# Mutating a minibinder against monkeypox virus profilin

The target was profilin from monkeypox virus.

Target sequence: MAEWHKIIEDISKNNKFEDAAIVDYKTTKNVLAAIPNRTFAKINPGEVIPLITNHNILKPLIGQKFCIVYTNSLMDENTYAMELLTGYAPVSPIVIARTHTALIFLMGKPTTSRRDVYRTCRDHATRVRATGN

Starting binder sequence: VNLEEFGNAFNFDFGEGTVEEKVIKNFAKAIDKFNEIVKYLKKQGVPESEIRKVKEMWKKKFEKFLKKLGVDESKREFWVDAFENALENIIKQ

Backbone model:
């Protein structure tokens, strides 16, 4: 079993990030770990399903708030990442990275570079994939 | 195919709200409209290279919109890059 809470804990200690959650997409589609009392903790299975099934998704709901997709390689096994913006102010960068079993959602603060959010989120997913998860 | 007609098919709205709210609202509306146009143009057999000319027209219009709103150059660069990536993602679908 992956150490989902450790990933969230590590993210929480970094002042560059505003929100994070890890959500199963293979079975229950429930939140496995999340920063409490934030938007991503509220992600539900109905929001997960379109992310993995609709390759043309443009404005997904994530925690009941609209986001805007501008790069989508989520289901690509080499990239496994989607890049988004919040569809509301303050506008913040979001990355979703896919492991074999879960989606890692990471939101930067409005001033955090897209590159930092992407690298952090994808690197966590890569490490999890190496464990078979 | 009348590329100028499609290049002019969307007008950015200076409505209400903060600068950020105006930008993200228009961004969201623009990608919806662009998606409709791309679906139509592909059904008419228009090659992607011609559709990318429309994309470039919309990108330039978006940049002018940001300038009129007073968005500084570094933030404009961020927004324009994200907007172009969103439009390119639609074309590649």
């Amino acid at each position: 079993m992956a150490e989902w809470h450790k990933i969230i804990e590590d993210i929480s200690k970094n002042n560059k990030f505003e929100d994070a959650a890890i959500v199963d997409y293979k079975t229950t589609k429930n939140v496995l770990a999340a920063i409490p009392n934030r938007t991503f903790a509220k992600i539900n299975p109905g929001e997960v399903i379109p992310l993995i099934t609709n390759h043309n998704i443009l404005k997904p709901l994530i925690g009941q708030k609209f986001c805007i997709v501008y790069t989508n390689s989520l289901m690509d096994e080499n990239t496994y990442a989607m890049e988004l913006l919040t569809g509301y102010a303050p506008v913040s960068p979001i990355v979703i990275a896919r492991t074999h079993t879960a989606l890692i959602f990471l939101m930067g603060k409005p001033t955090t570079s897209r590159r930092d959010v992407y690298r952090t989120c994808r690197d966590h997913a890569t490490r999890v994939r190496a464990t078979g998860n | 195919v009348n590329l100028e007609e499609f290049g002019n098919a969307f007008n950015f709205d200076f409505g209400e709200g903060t600068v950020e709210e105006k930008v993200i609202k228009n961004f969201a509306k623009a990608i919806d409209k662009f998606n409709e146009i791309v679906k139509y143009l592909k059904k008419q057999g228009v090659p992607e290279s011609e559709i990318r000319k429309v994309k470039e027209m919309w990108k330039k219009k978006f940049e002018k919109f940001l300038k009129k709103l007073g968005v500084d150059e570094s933030k404009r660069e961020f927004w324009v890059d994200a907007f172009e990536n969103a439009l390119e993602n639609i074309i590649k679908q």

All structures and outcomes described here were predicted by computation, and none was measured in an experiment.

## Step 1: K75R

With K75R, predicted affinity was higher than for the starting design. Lys75, in the binder's fourth helix, had made no lasting contact, whereas Arg75 hydrogen-bonded to the backbone of target Val91 and Pro110. Arginine's longer reach and broad guanidinium group probably suited these backbone carbonyls. This variant became the parent sequence.

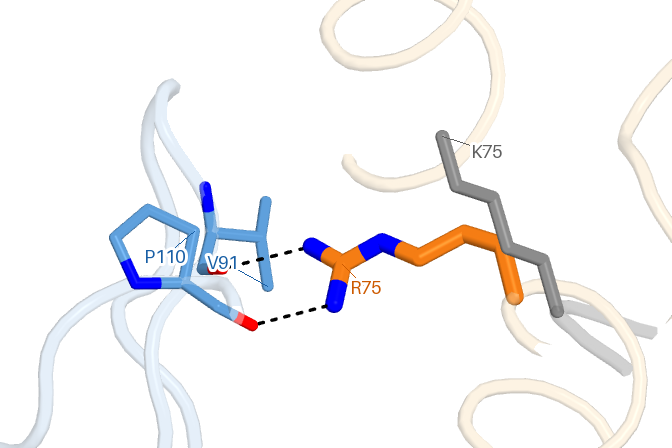
K75R is shown with the old side chain in gray, the new one in orange, and target Val91 and Pro110 in blue. Throughout, dashed lines are the polar contacts of just the one model drawn; the text goes by what most predictions agree on, which may be fewer bonds.

## Step 2: R75V

R75V was expected to reduce affinity sharply. Valine, short and without a side-chain donor, lost the hydrogen bonds to target Val91 and Pro110, a likely cause of the drop. Packing shifted too, with binder Phe27 and Trp79 leaving target Leu85. Arg75 was kept.

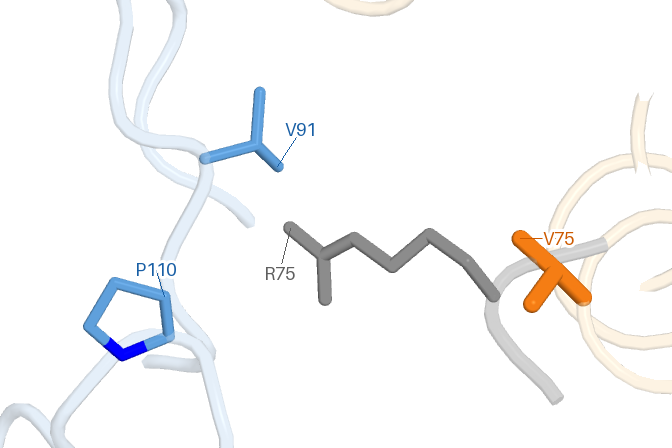
R75V is shown beside target Val91 and Pro110.

## Step 3: F14D+N85D+I90V

F14D+N85D+I90V left predicted affinity about the same. Binder Asp85 kept asparagine's contact with target Tyr70, reached Thr71 and formed a salt bridge with Arg114. Binder Val90 met target Leu58 as isoleucine had, and loop position 14 stayed out of contact. The added charge pair brought no evident net benefit, and the parent sequence was retained.

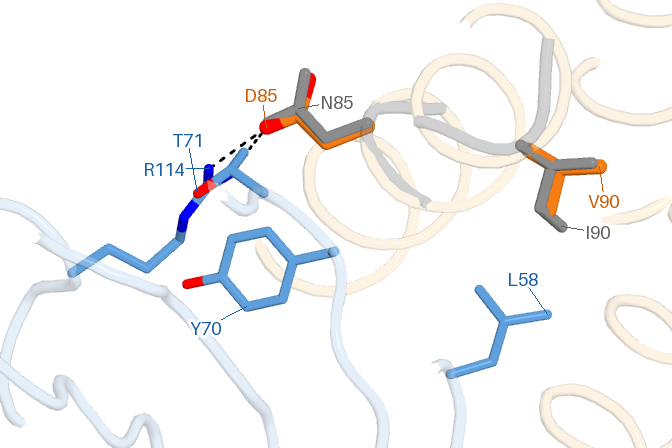
N85D+I90V is shown with target Leu58, Tyr70, Thr71 and Arg114.

## Step 4: A28W+F78G+Q93T

Predicted affinity was far lower for A28W+F78G+Q93T, and the binder could not be placed reliably. In the parent sequence, Ala28 had grazed target Lys59 and Ile68, Phe78 had covered target Leu85 and Arg114, and Gln93 had hydrogen-bonded to target Asn56. Tryptophan may have crowded the interface, or glycine may have removed packing and loosened the fourth helix, but the effects could not be separated. The set was discarded.

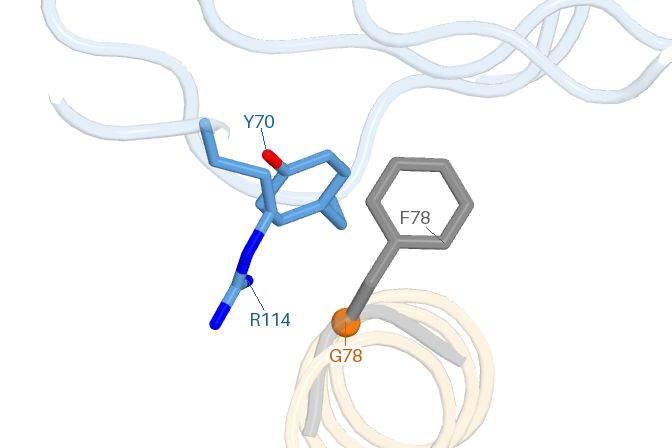
F78G is shown near target Tyr70 and Arg114, with the old binder superimposed on the new pose.

## Step 5: A28S+W79F+Q93N

A28S+W79F+Q93N was expected to enhance affinity greatly. Where alanine had only brushed the target, Ser28 in the binder's second helix made hydrogen bonds to target Lys59, involving both side chain and backbone. Binder Phe79 kept tryptophan's contact with target Val91 but gave up Leu85. At the binder's C-terminus, Asn93 hydrogen-bonded to target Asn56, replacing glutamine's bond to that residue's backbone.

A small hydroxyl-bearing side chain beside the lysine was a plausible contributor, although no mutation was tested alone. All three entered the parent sequence.

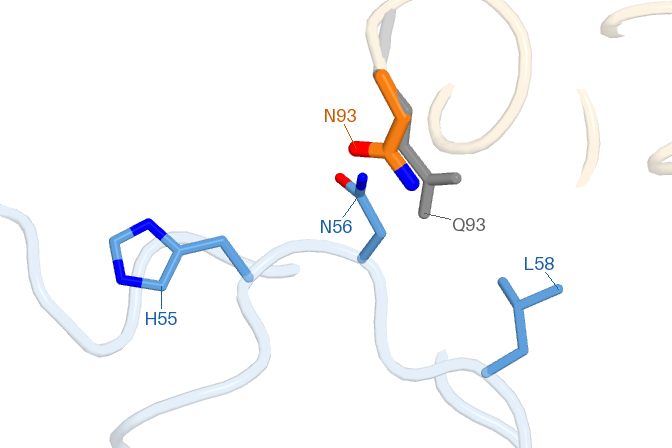
Q93N is shown with target His55, Asn56 and Leu58.

## Step 6: I24V+S28Q+N35D

I24V+S28Q+N35D, all in the second helix, gave much lower predicted affinity. Binder Val24, shorter than isoleucine, no longer reached target Ile68 or Tyr88. Binder Gln28 traded serine's hydrogen bonds to target Lys59 for packing on Lys59 and Ile68 and a bond to the Gly87 backbone. Binder Asp35 stayed against target Leu58, placing a charge beside a nonpolar group. Any of these could have been costly, and none was kept.

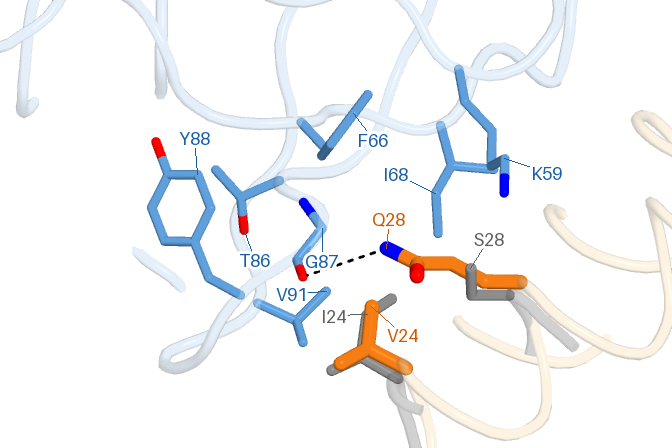
I24V+S28Q is shown among target residues including Lys59, Ile68, Gly87, Tyr88 and Val91.

## Step 7: D72E+R76A+A82I

For D72E+R76A+A82I, predicted affinity was slightly higher. Binder Ile82, in the fourth helix, preserved alanine's contacts with target Tyr70 and Leu85 and extended to Arg114. The larger hydrophobic side chain may have filled spare room. Binder positions 72 and 76 had no persistent contacts before or after, though indirect effects remained possible. All three mutations were carried forward.

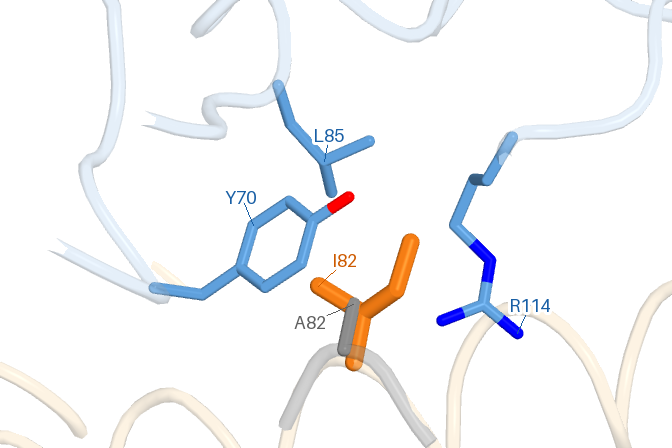
A82I is shown against target Tyr70, Leu85 and Arg114.

## Step 8: M57E+F78E+N89L

M57E+F78E+N89L made little difference to predicted affinity. Binder Glu78 replaced phenylalanine's packing against target Leu85 and Arg114 with a salt bridge to Arg114. Binder Leu89 added target Val69 to asparagine's contact with Tyr70, while binder position 57, in the third helix, remained unengaged. Gains and losses may have cancelled, and the parent sequence stood.

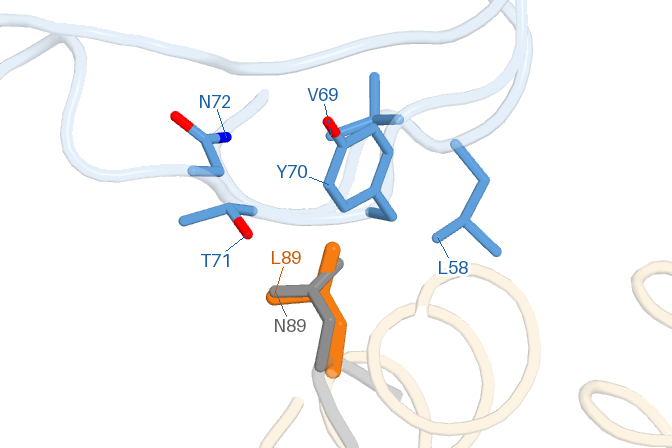
N89L is shown with target Leu58, Val69, Tyr70, Thr71 and Asn72.

## Step 9: N35F

N35F was expected to leave affinity essentially unchanged. Both asparagine and phenylalanine rested against target Leu58, and the ring found no further partner, suggesting that extra hydrophobic bulk offered little here. The binder kept Asn35.

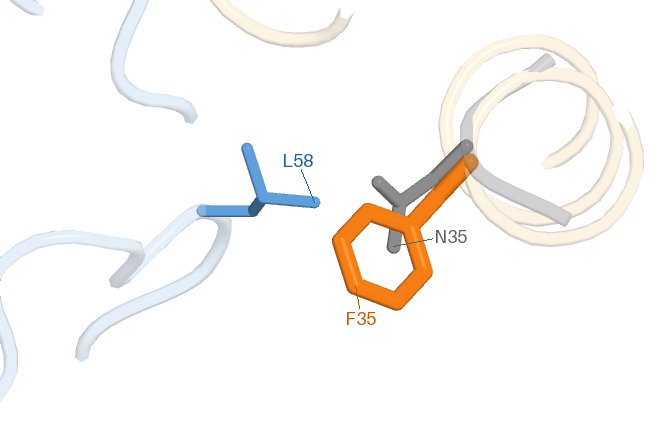
N35F is shown next to target Leu58.

## Step 10: F78Y+D81E+A86V

Predicted affinity held roughly level with F78Y+D81E+A86V. Each new side chain kept its predecessor's partners: Tyr78 lay on target Leu85 and Arg114, Glu81 paired with target Arg114, and Val86 touched target Tyr70. This conserved chemistry probably explained the tolerance, despite some rearranged packing along the second helix. The mutations were not adopted.

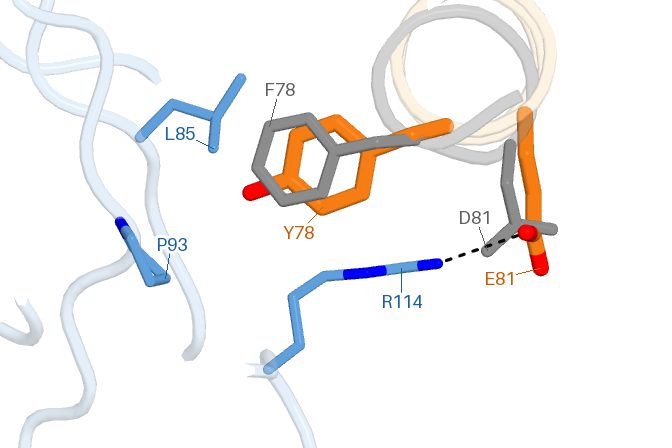
F78Y+D81E is shown with target Leu85, Pro93 and Arg114.

## Step 11: F27M

F27M had no appreciable effect on predicted affinity. Binder Phe27 had spanned target Ile68 and Leu85, whereas methionine touched only Leu85. Among other shifts, binder Ile31 picked up target Ile68, and binder Ile24 gained target Leu85 and Thr86, so neighbors may have compensated. Phe27 remained in the parent sequence.

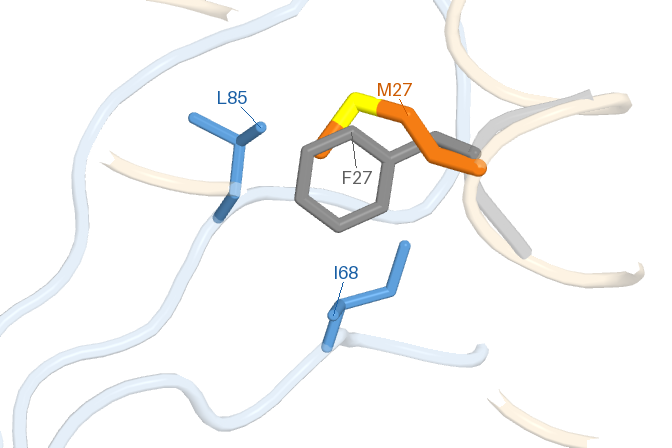
F27M is shown with target Ile68 and Leu85.

## Step 12: F79I+N85K+N93T

With F79I+N85K+N93T, predicted affinity was close to that of the parent sequence. Binder Ile79 lost phenylalanine's contact with target Val91, and binder Thr93 only skimmed target Asn56. Binder Lys85 still met target Tyr70 but brought its positive charge against Arg114. These seemingly unfavorable contacts did not explain the neutral result. The set was not carried forward.

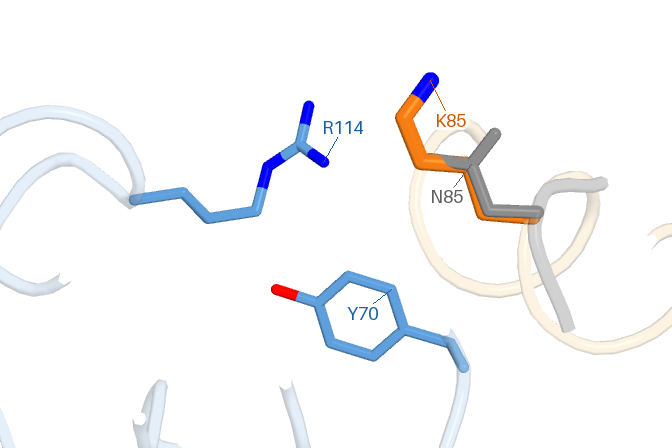
N85K is shown beside target Tyr70 and Arg114.

## Step 13: D32E+R75V+A86W

D32E+R75V+A86W was expected to reduce affinity severely, and no dependable bound arrangement emerged. Previously, binder Asp32 had formed a salt bridge with target Lys59, and binder Ala86 had sat against target Tyr70. Removing Arg75 and its bonds to the target backbone had already been damaging in step 2, so neither the longer acid nor the bulky tryptophan could be judged separately. The parent sequence was unchanged.

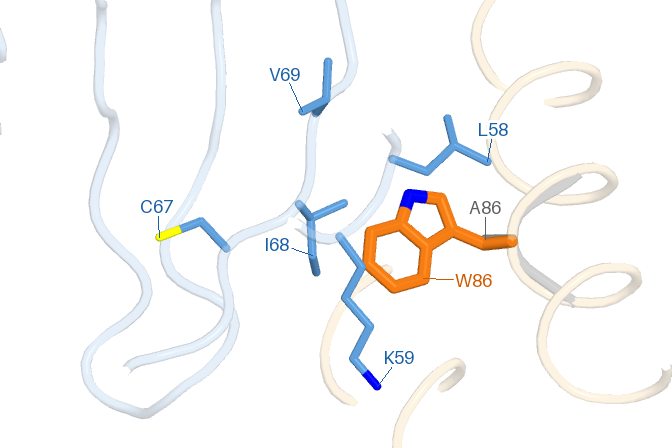
A86W is shown near target Leu58, Lys59, Cys67, Ile68 and Val69, with the old binder superimposed on the new pose.

## Step 14: N85E+A86F+N93Q

N85E+A86F+N93Q lowered predicted affinity substantially. Binder Phe86 reached target Ile68 and Val69 as well as Tyr70, but binder Ile24, Phe27 and Asn35 each lost a contact, perhaps displaced by the ring. Binder Glu85 gained a hydrogen bond to target Thr71 and a salt bridge with Arg114, yet approached the like-charged target Glu83. Binder Gln93 scarcely reached target Asn56. The new contacts apparently did not repay these costs, and the set was dropped.

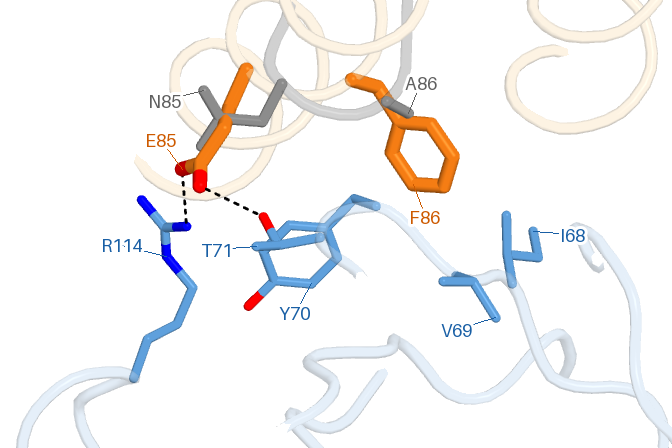
N85E+A86F is shown with target Ile68, Val69, Tyr70, Thr71 and Arg114.

## Step 15: R75V+F79W+N89I

Predicted affinity was far lower with R75V+F79W+N89I. Binder Trp79 regained target Leu85, and binder Ile89 extended beyond target Tyr70 to Asn56, Leu58 and Val69. However, Val75 again lacked the hydrogen bonds to target Val91 and Pro110, the likeliest cause given step 2. None of the mutations was kept.

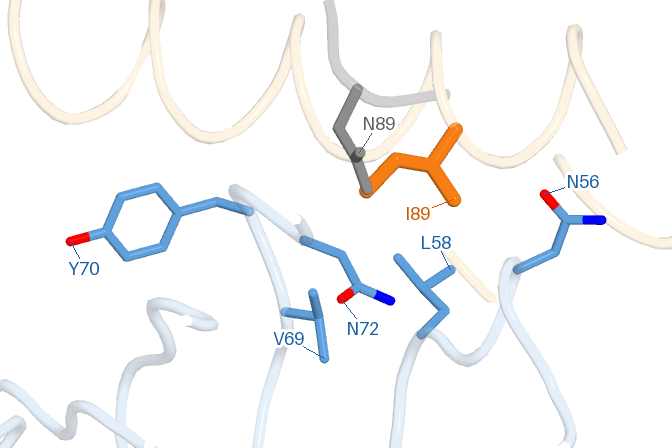
N89I is shown with target Asn56, Leu58, Val69, Tyr70 and Asn72.

## The resulting design

The best design came from step 7 and carried A28S+D72E+K75R+R76A+W79F+A82I+Q93N. Its predicted affinity was far higher than that of the starting binder, and its interface was modelled with confidence.

Final binder sequence: VNLEEFGNAFNFDFGEGTVEEKVIKNFSKAIDKFNEIVKYLKKQGVPESEIRKVKEMWKKKFEKFLKKLGVEESRAEFFVDIFENALENIIKN

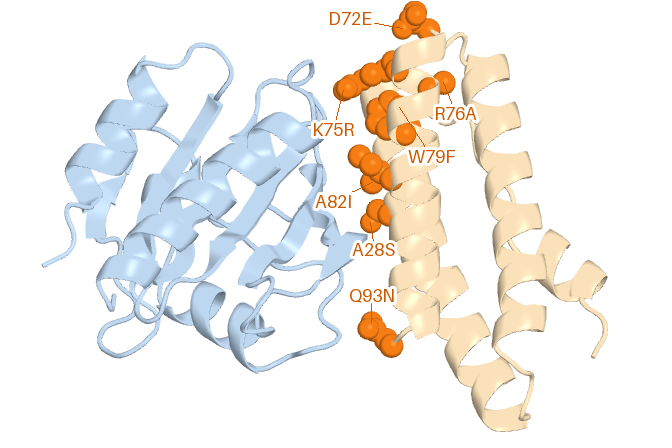
The final complex is shown with the target in pale blue, the binder in pale orange, and side chains that differ from the start as orange spheres.

## What the predictions favored

The clearest preference was for arginine at binder position 75, donating hydrogen bonds to the backbone of target Val91 and Pro110. Further along the fourth helix, the favored design placed hydrophobic Phe78, Phe79 and Ile82 across target Tyr70, Leu85 and Val91, an acid at 81 opposite target Arg114, and a small residue at 86 against target Tyr70.

On the second helix, it used hydrophobic Ile24 and Phe27 around target Ile68, with small, polar Ser28 and acidic Asp32 engaging target Lys59. Support for binder Ser28 and Ile82 came only from combined mutations. Binder positions 35, 85, 89 and 90 accepted some substitutions without a clear gain.

The predictions argued most directly against valine at 75. Less certainly, because these were tried only in combination, they disfavored large aromatics at 86, tryptophan or glutamine at 28, glycine at 78 and a shortened side chain at 24.